# Shaping a nanobody against an anti-anti-sigma factor

The target, an anti-anti-sigma factor from Cellulomonas: MPPATPSDHRGPAGEVTTRTGTSDGIVVVLTGEVDAGLQPQMDAALDAVVRSGGAGGLVVDAEELTYIDSVGVSFLLRLREHTGGGRLTVLGTPPRVRTLLDLIGVTSRFDLHDRI

The starting nanobody: QVQLVESGGGSVQAGGSLRLSCAASGNTDGIFAMGWFRQGPGKEREGVASIFLRSGATYYTDSVKGRFTISQDNAKNTIYLQMNSLKPEDTAMYFCAGARRTPDDDGRNRIEAYWGRGTQVTVSS

Computed backbone of the complex, before any changes:
């Protein structure tokens, strides 16, 4: 039975985008598999956060996130640098992602909210 | 289906060193991160050190930075924790943990976590 690569079957495996939040802050939206293949999108999102200067807040929406690797975790930690030393709020955190963040010992840097 | 076995625990005087090992066996394809947790008497379990196996990126809790080093031997599916300058507050049961990437029914990757049974480290003053 021939295996297929995930990207060949489904197009891009994931997505990193931004939108305006309720307080005119930035919401970074993570969808699907976030890894090195999304580096340009992660760079663009970080640029938007840097240009905003943190005004209005910064939140990550992880409701549709399924997988994240070390590149994605590094991206989250870079985003956190723009919260003024506070915890980065992550909404809709899937249990599997929380488990990974616990395993790597970085959970104290995030305010993780599960999906309701 | 993945087994994690810790070894290298024991008793040592403050200032001493120990080296923990954690060997992964079974269906180890897809393991992408491993690390160490510890739980001291009457305390909650906390992360100590971790490593992403492909990139080599490492993370440490603040209380062990400069004293503990995590490393890997990919040929043996094994990680190590070199613990130097040990203190009585490092006394704990140390657990190995691992994250494995597997495709789900629709072909997307998901994360599964595995835990070892732990090895005791006791540091006397």
């Amino acid at each position: 039975m021939p295996p297929a690569t995930p990207s060949d079957h489904r197009g891009p495996a994931g997505e990193v985008t931004t939108r305006t939040g309720t307080s005119d802050g930035i919401v970074v939206v993570l969808t699907g598999e976030v890894d090195a293949g999304l580096q340009p999108q992660m760079d663009a999102a970080l640029d938007a956060v840097v240009r905003s200067g943190g005004a209005g807040g910064l939140v990550v929406d992880a409701e549709e996130l399924t997988y994240i690797d070390s590149v994605g975790v590094s991206f989250l930690l870079r985003l956190r640098e723009h919260t003024g030393g506070g915890r980065l709020t992550v909404l809709g955190t899937p249990p599997r992602v929380r488990t990974l963040l616990d395993l790597i010992g970085v959970t104290s840097r995030f305010d993780l909210h599960d999906r309701i | 289906q993945v087994q994690l076995v810790e070894s290298g625990g024991g008793s040592v005087q403050a200032g001493g060193s120990l080296r923990l090992s954690c060997a992964a066996s079974g269906n180890t394809d897809g393991i992408f991160a491993m690390g160490w947790f510890r739980q001291g008497p009457g305390k909650e379990r906390e992360g100590v050190a971790s490593i992403f196996l492909r990139s080599g990126a490492t993370y440490y809790t603040d209380s062990v930075k400069g004293r503990f080093t995590i490393s890997q031997d990919n040929a043996k599916n094994t990680i190590y924790l070199q613990m130097n300058s040990l203190k009585p507050e490092d006394t704990a049961m140390y657990f190995c943990a691992g994250a494995r990437r597997t495709p789900d029914d629709d072909g997307r990757n998901r994360i599964e976590a595995y835990w070892g049974r732990g090895t005791q480290v006791t540091v006397s003053s």

The site combines target loop residues, including E33 and T66 to D69, with helices bearing S70, R96, L100, L103 and I104. Target residues are labelled as such; all others are the binder's. Numbering is sequential along each chain, not by an antibody scheme.

All structures and binding effects here are model predictions, not experimental findings. Each variant builds on the working design, the best so far, and is compared with it.

## The CDR2 and CDR3 contacts

Problem: S50 in CDR2 touches target I104 and hydrogen-bonds to its backbone, while I111 in CDR3 rests on target L100. Would you expect S50P/I111V to destabilise the complex?

Solution: Yes, it is likely much destabilised, and no reliable pose emerges. Proline cannot donate serine's hydrogen bond and valine has less reach, so either could be responsible.

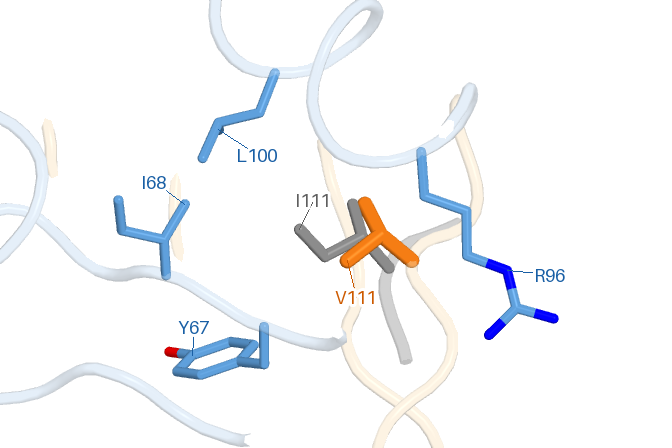
I111V overlaid on the earlier pose near target Y67, I68, R96 and L100, with the old side chain gray, the new orange and target residues blue. These views use one predicted model apiece and draw its polar contacts as dashes; a bond that most other predictions lack is treated as absent in the text.

Problem: F52 in CDR2 lies against target D69, S70 and I104, and G107 in CDR3 has no lasting contact. How does F52Y/G107L stack up?

Solution: Far behind in predicted binding, with no trustworthy pose. The added hydroxyl may not fit, or the loop may need glycine's flexibility.

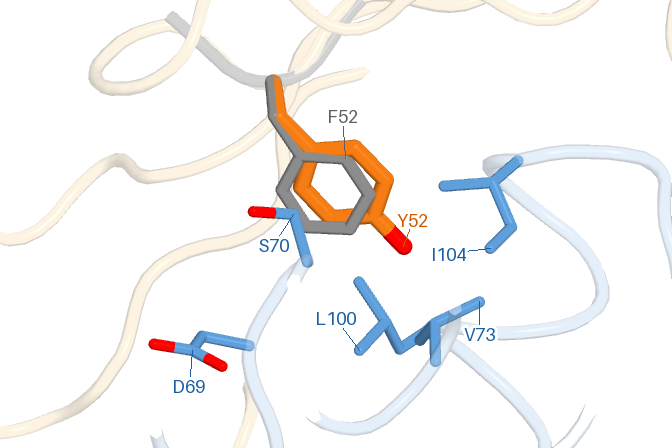
F52Y overlaid on the earlier pose near target D69, S70, V73, L100 and I104.

Problem: In CDR3, G98 grazes target L103 and R101 leans on target Y67. Is G98S/R101Y a help, a hindrance or neither?

Solution: A major predicted hindrance. Without a dependable pose, no contacts explain it, though losing a flexible, positive side chain at 101 may matter.

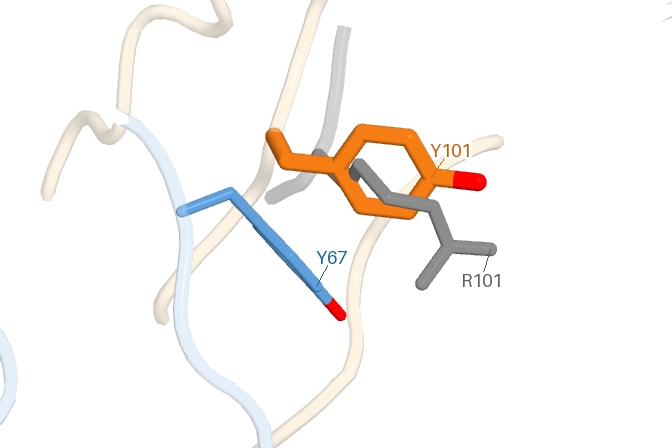
R101Y overlaid on the earlier pose beside target Y67.

Problem: R110 in CDR3 sits near target R96, also positive. True or false: R110V would outperform the working design.

Solution: True, according to the prediction, and it becomes the working design. V110 meets target T66, N109 gains a backbone hydrogen bond to that threonine, and I111 reaches target V97. Removing the repulsion probably lets the loop settle closer.

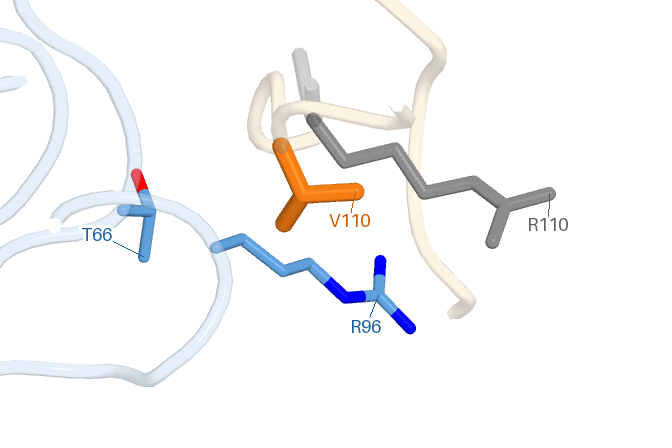
R110V with target T66 and R96.

## Around target Y67 and L100

Problem: F32 in CDR1 contacts target Y67 and L100. Is F32L an upgrade?

Solution: No, it is a predicted downgrade. Leucine keeps both partners, but CDR3 loses its new contacts with target T66 and V97. A flat ring probably supports this arrangement better than a branched chain.

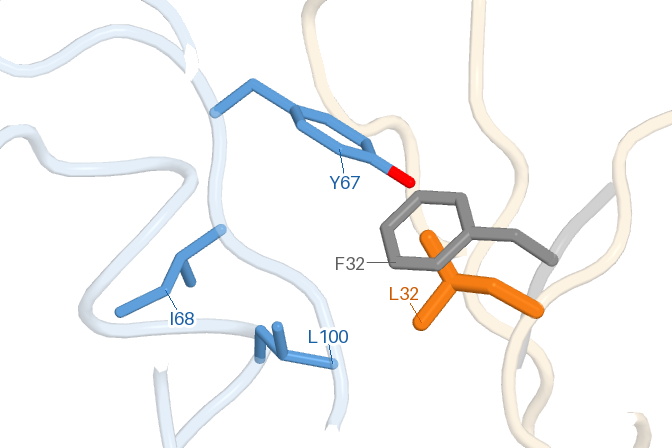
F32L with target Y67, I68 and L100.

Problem: F52 spans target D69, S70 and I104, while A113 in CDR3 just brushes target T99. Any binding penalty from F52M/A113T?

Solution: Yes, a penalty is predicted. T113 presses on target T99, but M52 keeps only target I104, and N109 loses its backbone hydrogen bonds to target E33 and T66. Methionine may cover this surface less well than a ring, though neither change is isolated.

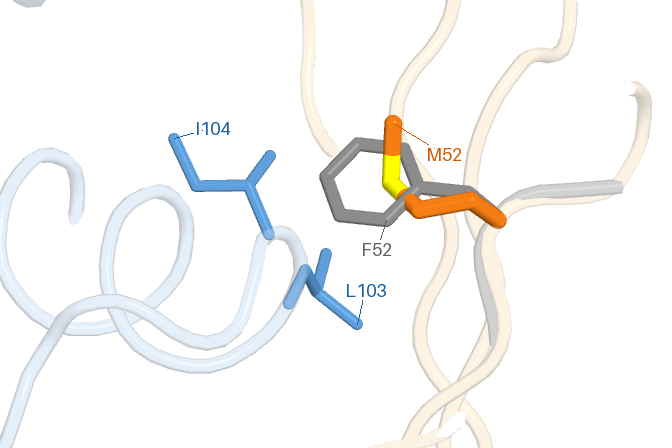
F52M with target L103 and I104, the old binder overlaid on the new pose.

Problem: A97 in CDR3 skims target L103, and I111 nestles against target Y67, V97 and L100. Would you expect A97V/I111F to destabilise the complex?

Solution: Yes, it is likely destabilised. V97 meets target L103 and F111 trades target V97 for R96, while N109 loses its backbone bonds to target E33 and T66. The added bulk may displace CDR3.

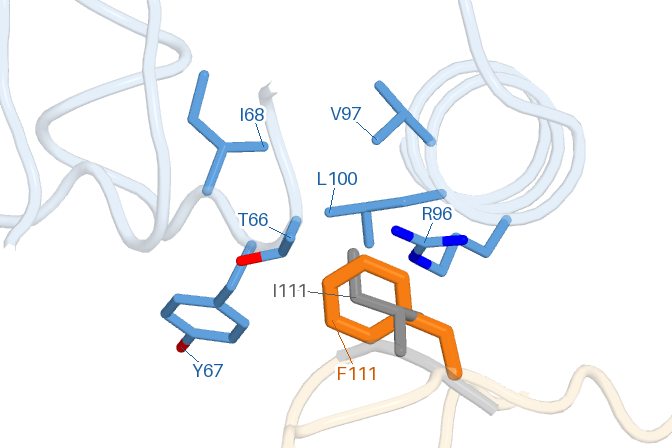
I111F with target T66, Y67, I68, R96, V97 and L100.

Problem: F32 touches target Y67 and L100, and R101 also touches that tyrosine. How does F32Y/R101K stack up?

Solution: Far ahead in predicted binding, so both changes carry forward. Y32 keeps its partners, adds target D69 and hydrogen-bonds to the backbone of target I68. K101 stays on target Y67, and V110 shifts from target T66 to R96. The new hydrogen bond is a plausible cause, but lysine may contribute too.

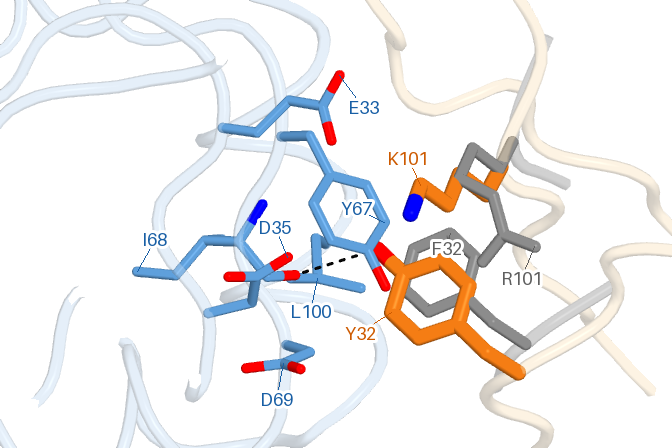
F32Y/R101K with target E33, D35, Y67, I68, D69 and L100.

## Polar contacts and their neighbours

Problem: S55 in CDR2 hydrogen-bonds to target S70, and G98 hardly reaches target L103. What is your verdict on S55A/G98L?

Solution: Neither help nor hindrance in the model, so the working design stays. A55 loses the bond, L98 still only grazes target L103, and F52 gains target V73. The bond seems dispensable, unless the changes offset each other.

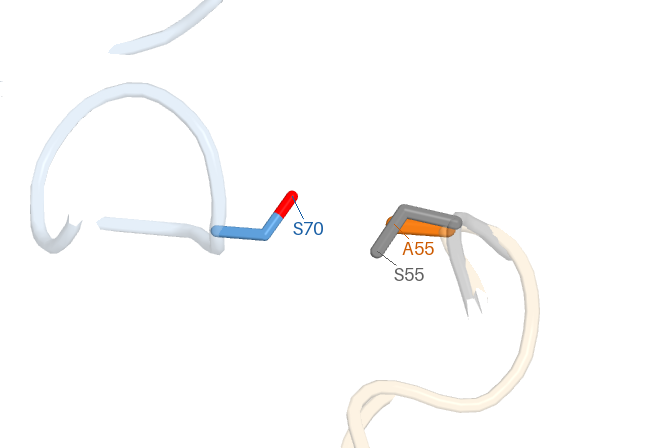
S55A beside target S70.

Problem: S50 contacts target L103 and I104, bonding to the latter's backbone. N109 in CDR3 hydrogen-bonds to target E33 and T66. True or false: S50T/N109Y would outperform the working design.

Solution: False, it is predicted to underperform badly and has no credible pose. Both residues grow, so crowding at either position is possible.

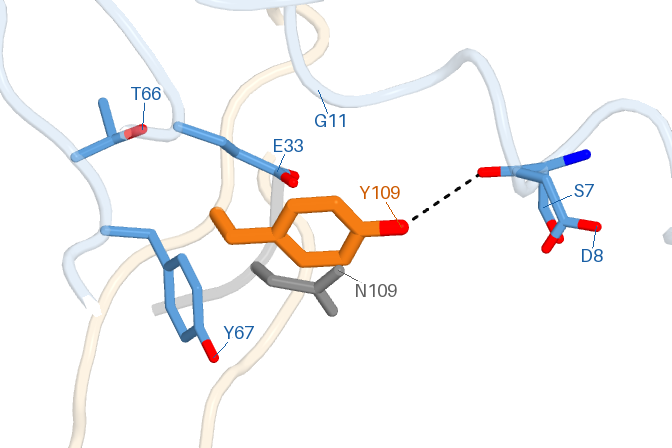
N109Y with target S7, D8, G11, E33, T66 and Y67.

Problem: Y32 contacts target Y67, D69 and L100 and bonds to target I68, while M34 in CDR1 skims target L103. Is Y32L/M34S an upgrade?

Solution: No, it is a steep predicted downgrade. L32 loses target D69 and the hydrogen bond, and framework residue F37 loses target D102. This fits the earlier leucine result, although replacing M34, usually a core residue, may also unsettle the fold.

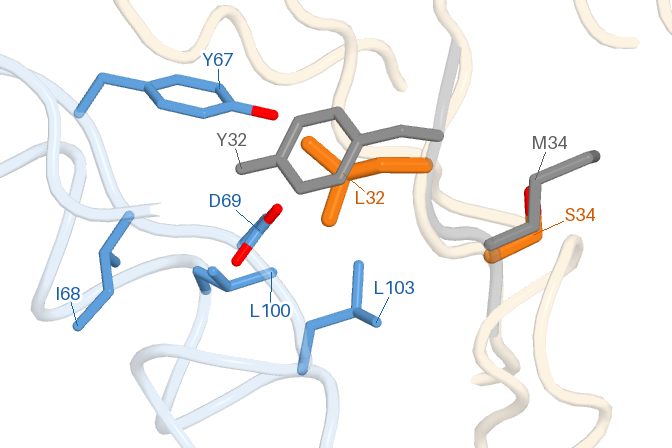
Y32L/M34S with target Y67, I68, D69, L100 and L103.

Problem: K101 rests on target Y67, and V110 on target R96. Any binding penalty from K101Q/V110M?

Solution: Yes, a large one is predicted. Both contacts persist and M110 adds target T66, so the contacts do not explain it. Losing positive charge near target E33 is one possibility.

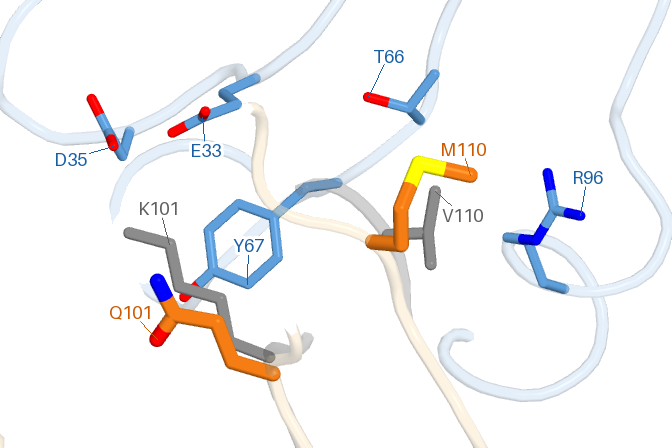
K101Q/V110M with target E33, D35, T66, Y67 and R96.

Problem: T102 in CDR3 has no persistent contact, while N109 bonds to target E33 through side chain and backbone, and to target T66 through backbone. Would you expect T102V/N109A to destabilise the complex?

Solution: No, it is likely stabilised, and this becomes the working design. A109 gives up the bonds to target E33 but lies against target E33 and Y67, keeping its bond to target T66. V102 still makes no regular contact. A small residue may fit better at 109, or valine may help shape the loop.

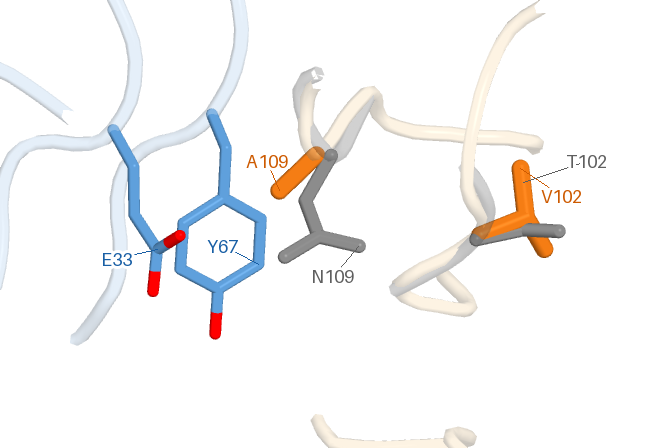
T102V/N109A with target E33 and Y67.

## Facing target L100 and L103

Problem: In CDR3, A99 lightly touches target L100 and L103, and R100 has no stable contact. How does A99L/R100K stack up?

Solution: Behind in predicted binding. L99 engages both leucines and K100 stays uninvolved, but Y32 loses target L100 and S50 loses its bond to target I104. The larger side chain may push its neighbours out of place.

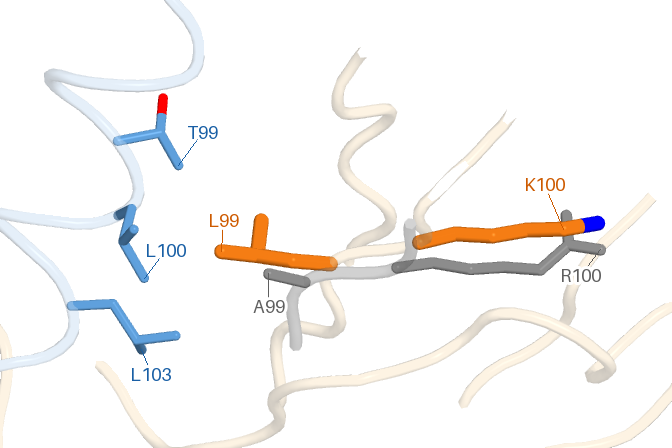
A99L/R100K with target T99, L100 and L103.

Problem: A33 in CDR1 only brushes target L100 and L103. Is A33L a help, a hindrance or neither?

Solution: A predicted hindrance, although L33 contacts target L100, L103 and I104. The contacts alone do not explain this; the space may be too tight for leucine.

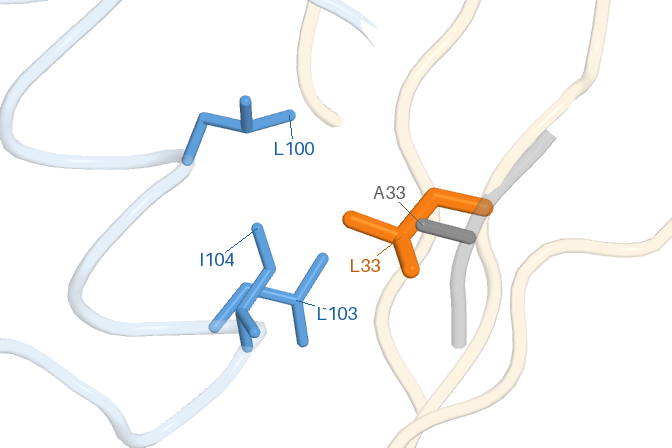
A33L with target L100, L103 and I104.

Problem: A33 grazes those same leucines, and P103 in CDR3 has no sustained contact. True or false: A33L/P103R would outperform the working design.

Solution: False, it is predicted to fall far short. L33 packs as before, R103 forms a salt bridge with target E33, and I111 loses target R96. Since A33L alone costs less, P103R appears to add harm, perhaps because proline holds the loop's shape.

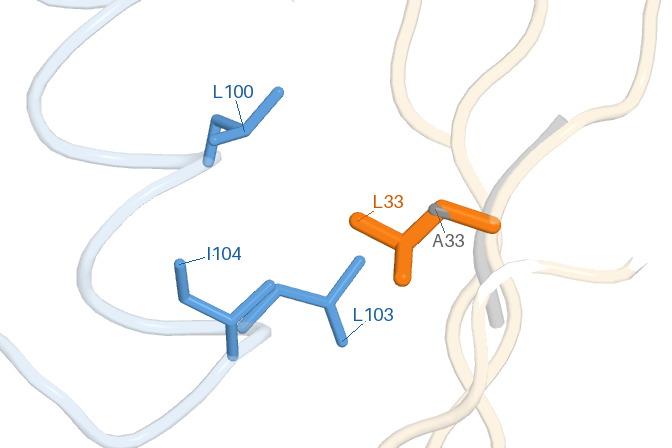
A33L in the paired variant, with target L100, L103 and I104.

## What this target wants

The best design carries F32Y/R101K/T102V/N109A/R110V and has a confidently modelled interface, with predicted binding far better than at the start.

Its sequence: QVQLVESGGGSVQAGGSLRLSCAASGNTDGIYAMGWFRQGPGKEREGVASIFLRSGATYYTDSVKGRFTISQDNAKNTIYLQMNSLKPEDTAMYFCAGARKVPDDDGRAVIEAYWGRGTQVTVSS

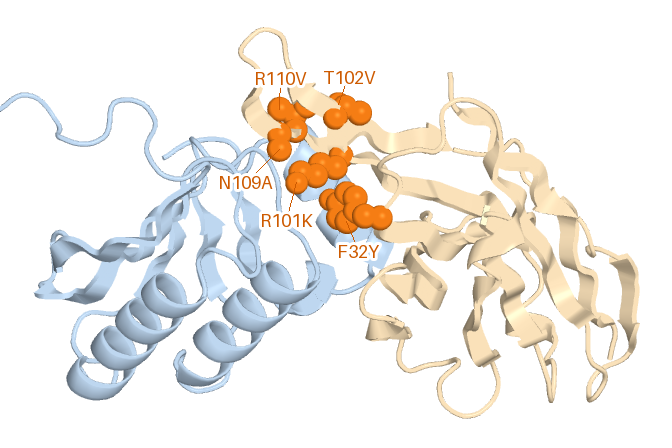
The final complex, target pale blue and binder pale orange, with side chains that differ from the start as orange spheres.

At the target's loop, the predictions favor tyrosine at 32, with its ring against target Y67 and a hydrogen bond to the backbone of target I68. They also favor lysine at 101, which here forms a salt bridge with target E33, and a small residue at 109 whose backbone bonds to target T66. These preferences come largely from paired changes; the benefit of valine over arginine at 110, beside target R96, is shown alone.

At the helices, the favored design keeps small, polar S50 and aromatic F52 against target I104, F37 against target L103, and branched I111 against target V97 and L100.

The predictions argue against positive charge at 110, leucine at 32 or 33 and arginine at 103, and less firmly against extra bulk at 50, 99, 109 or 111. Added hydrophobic contact or a new salt bridge does not by itself improve predicted binding to this surface.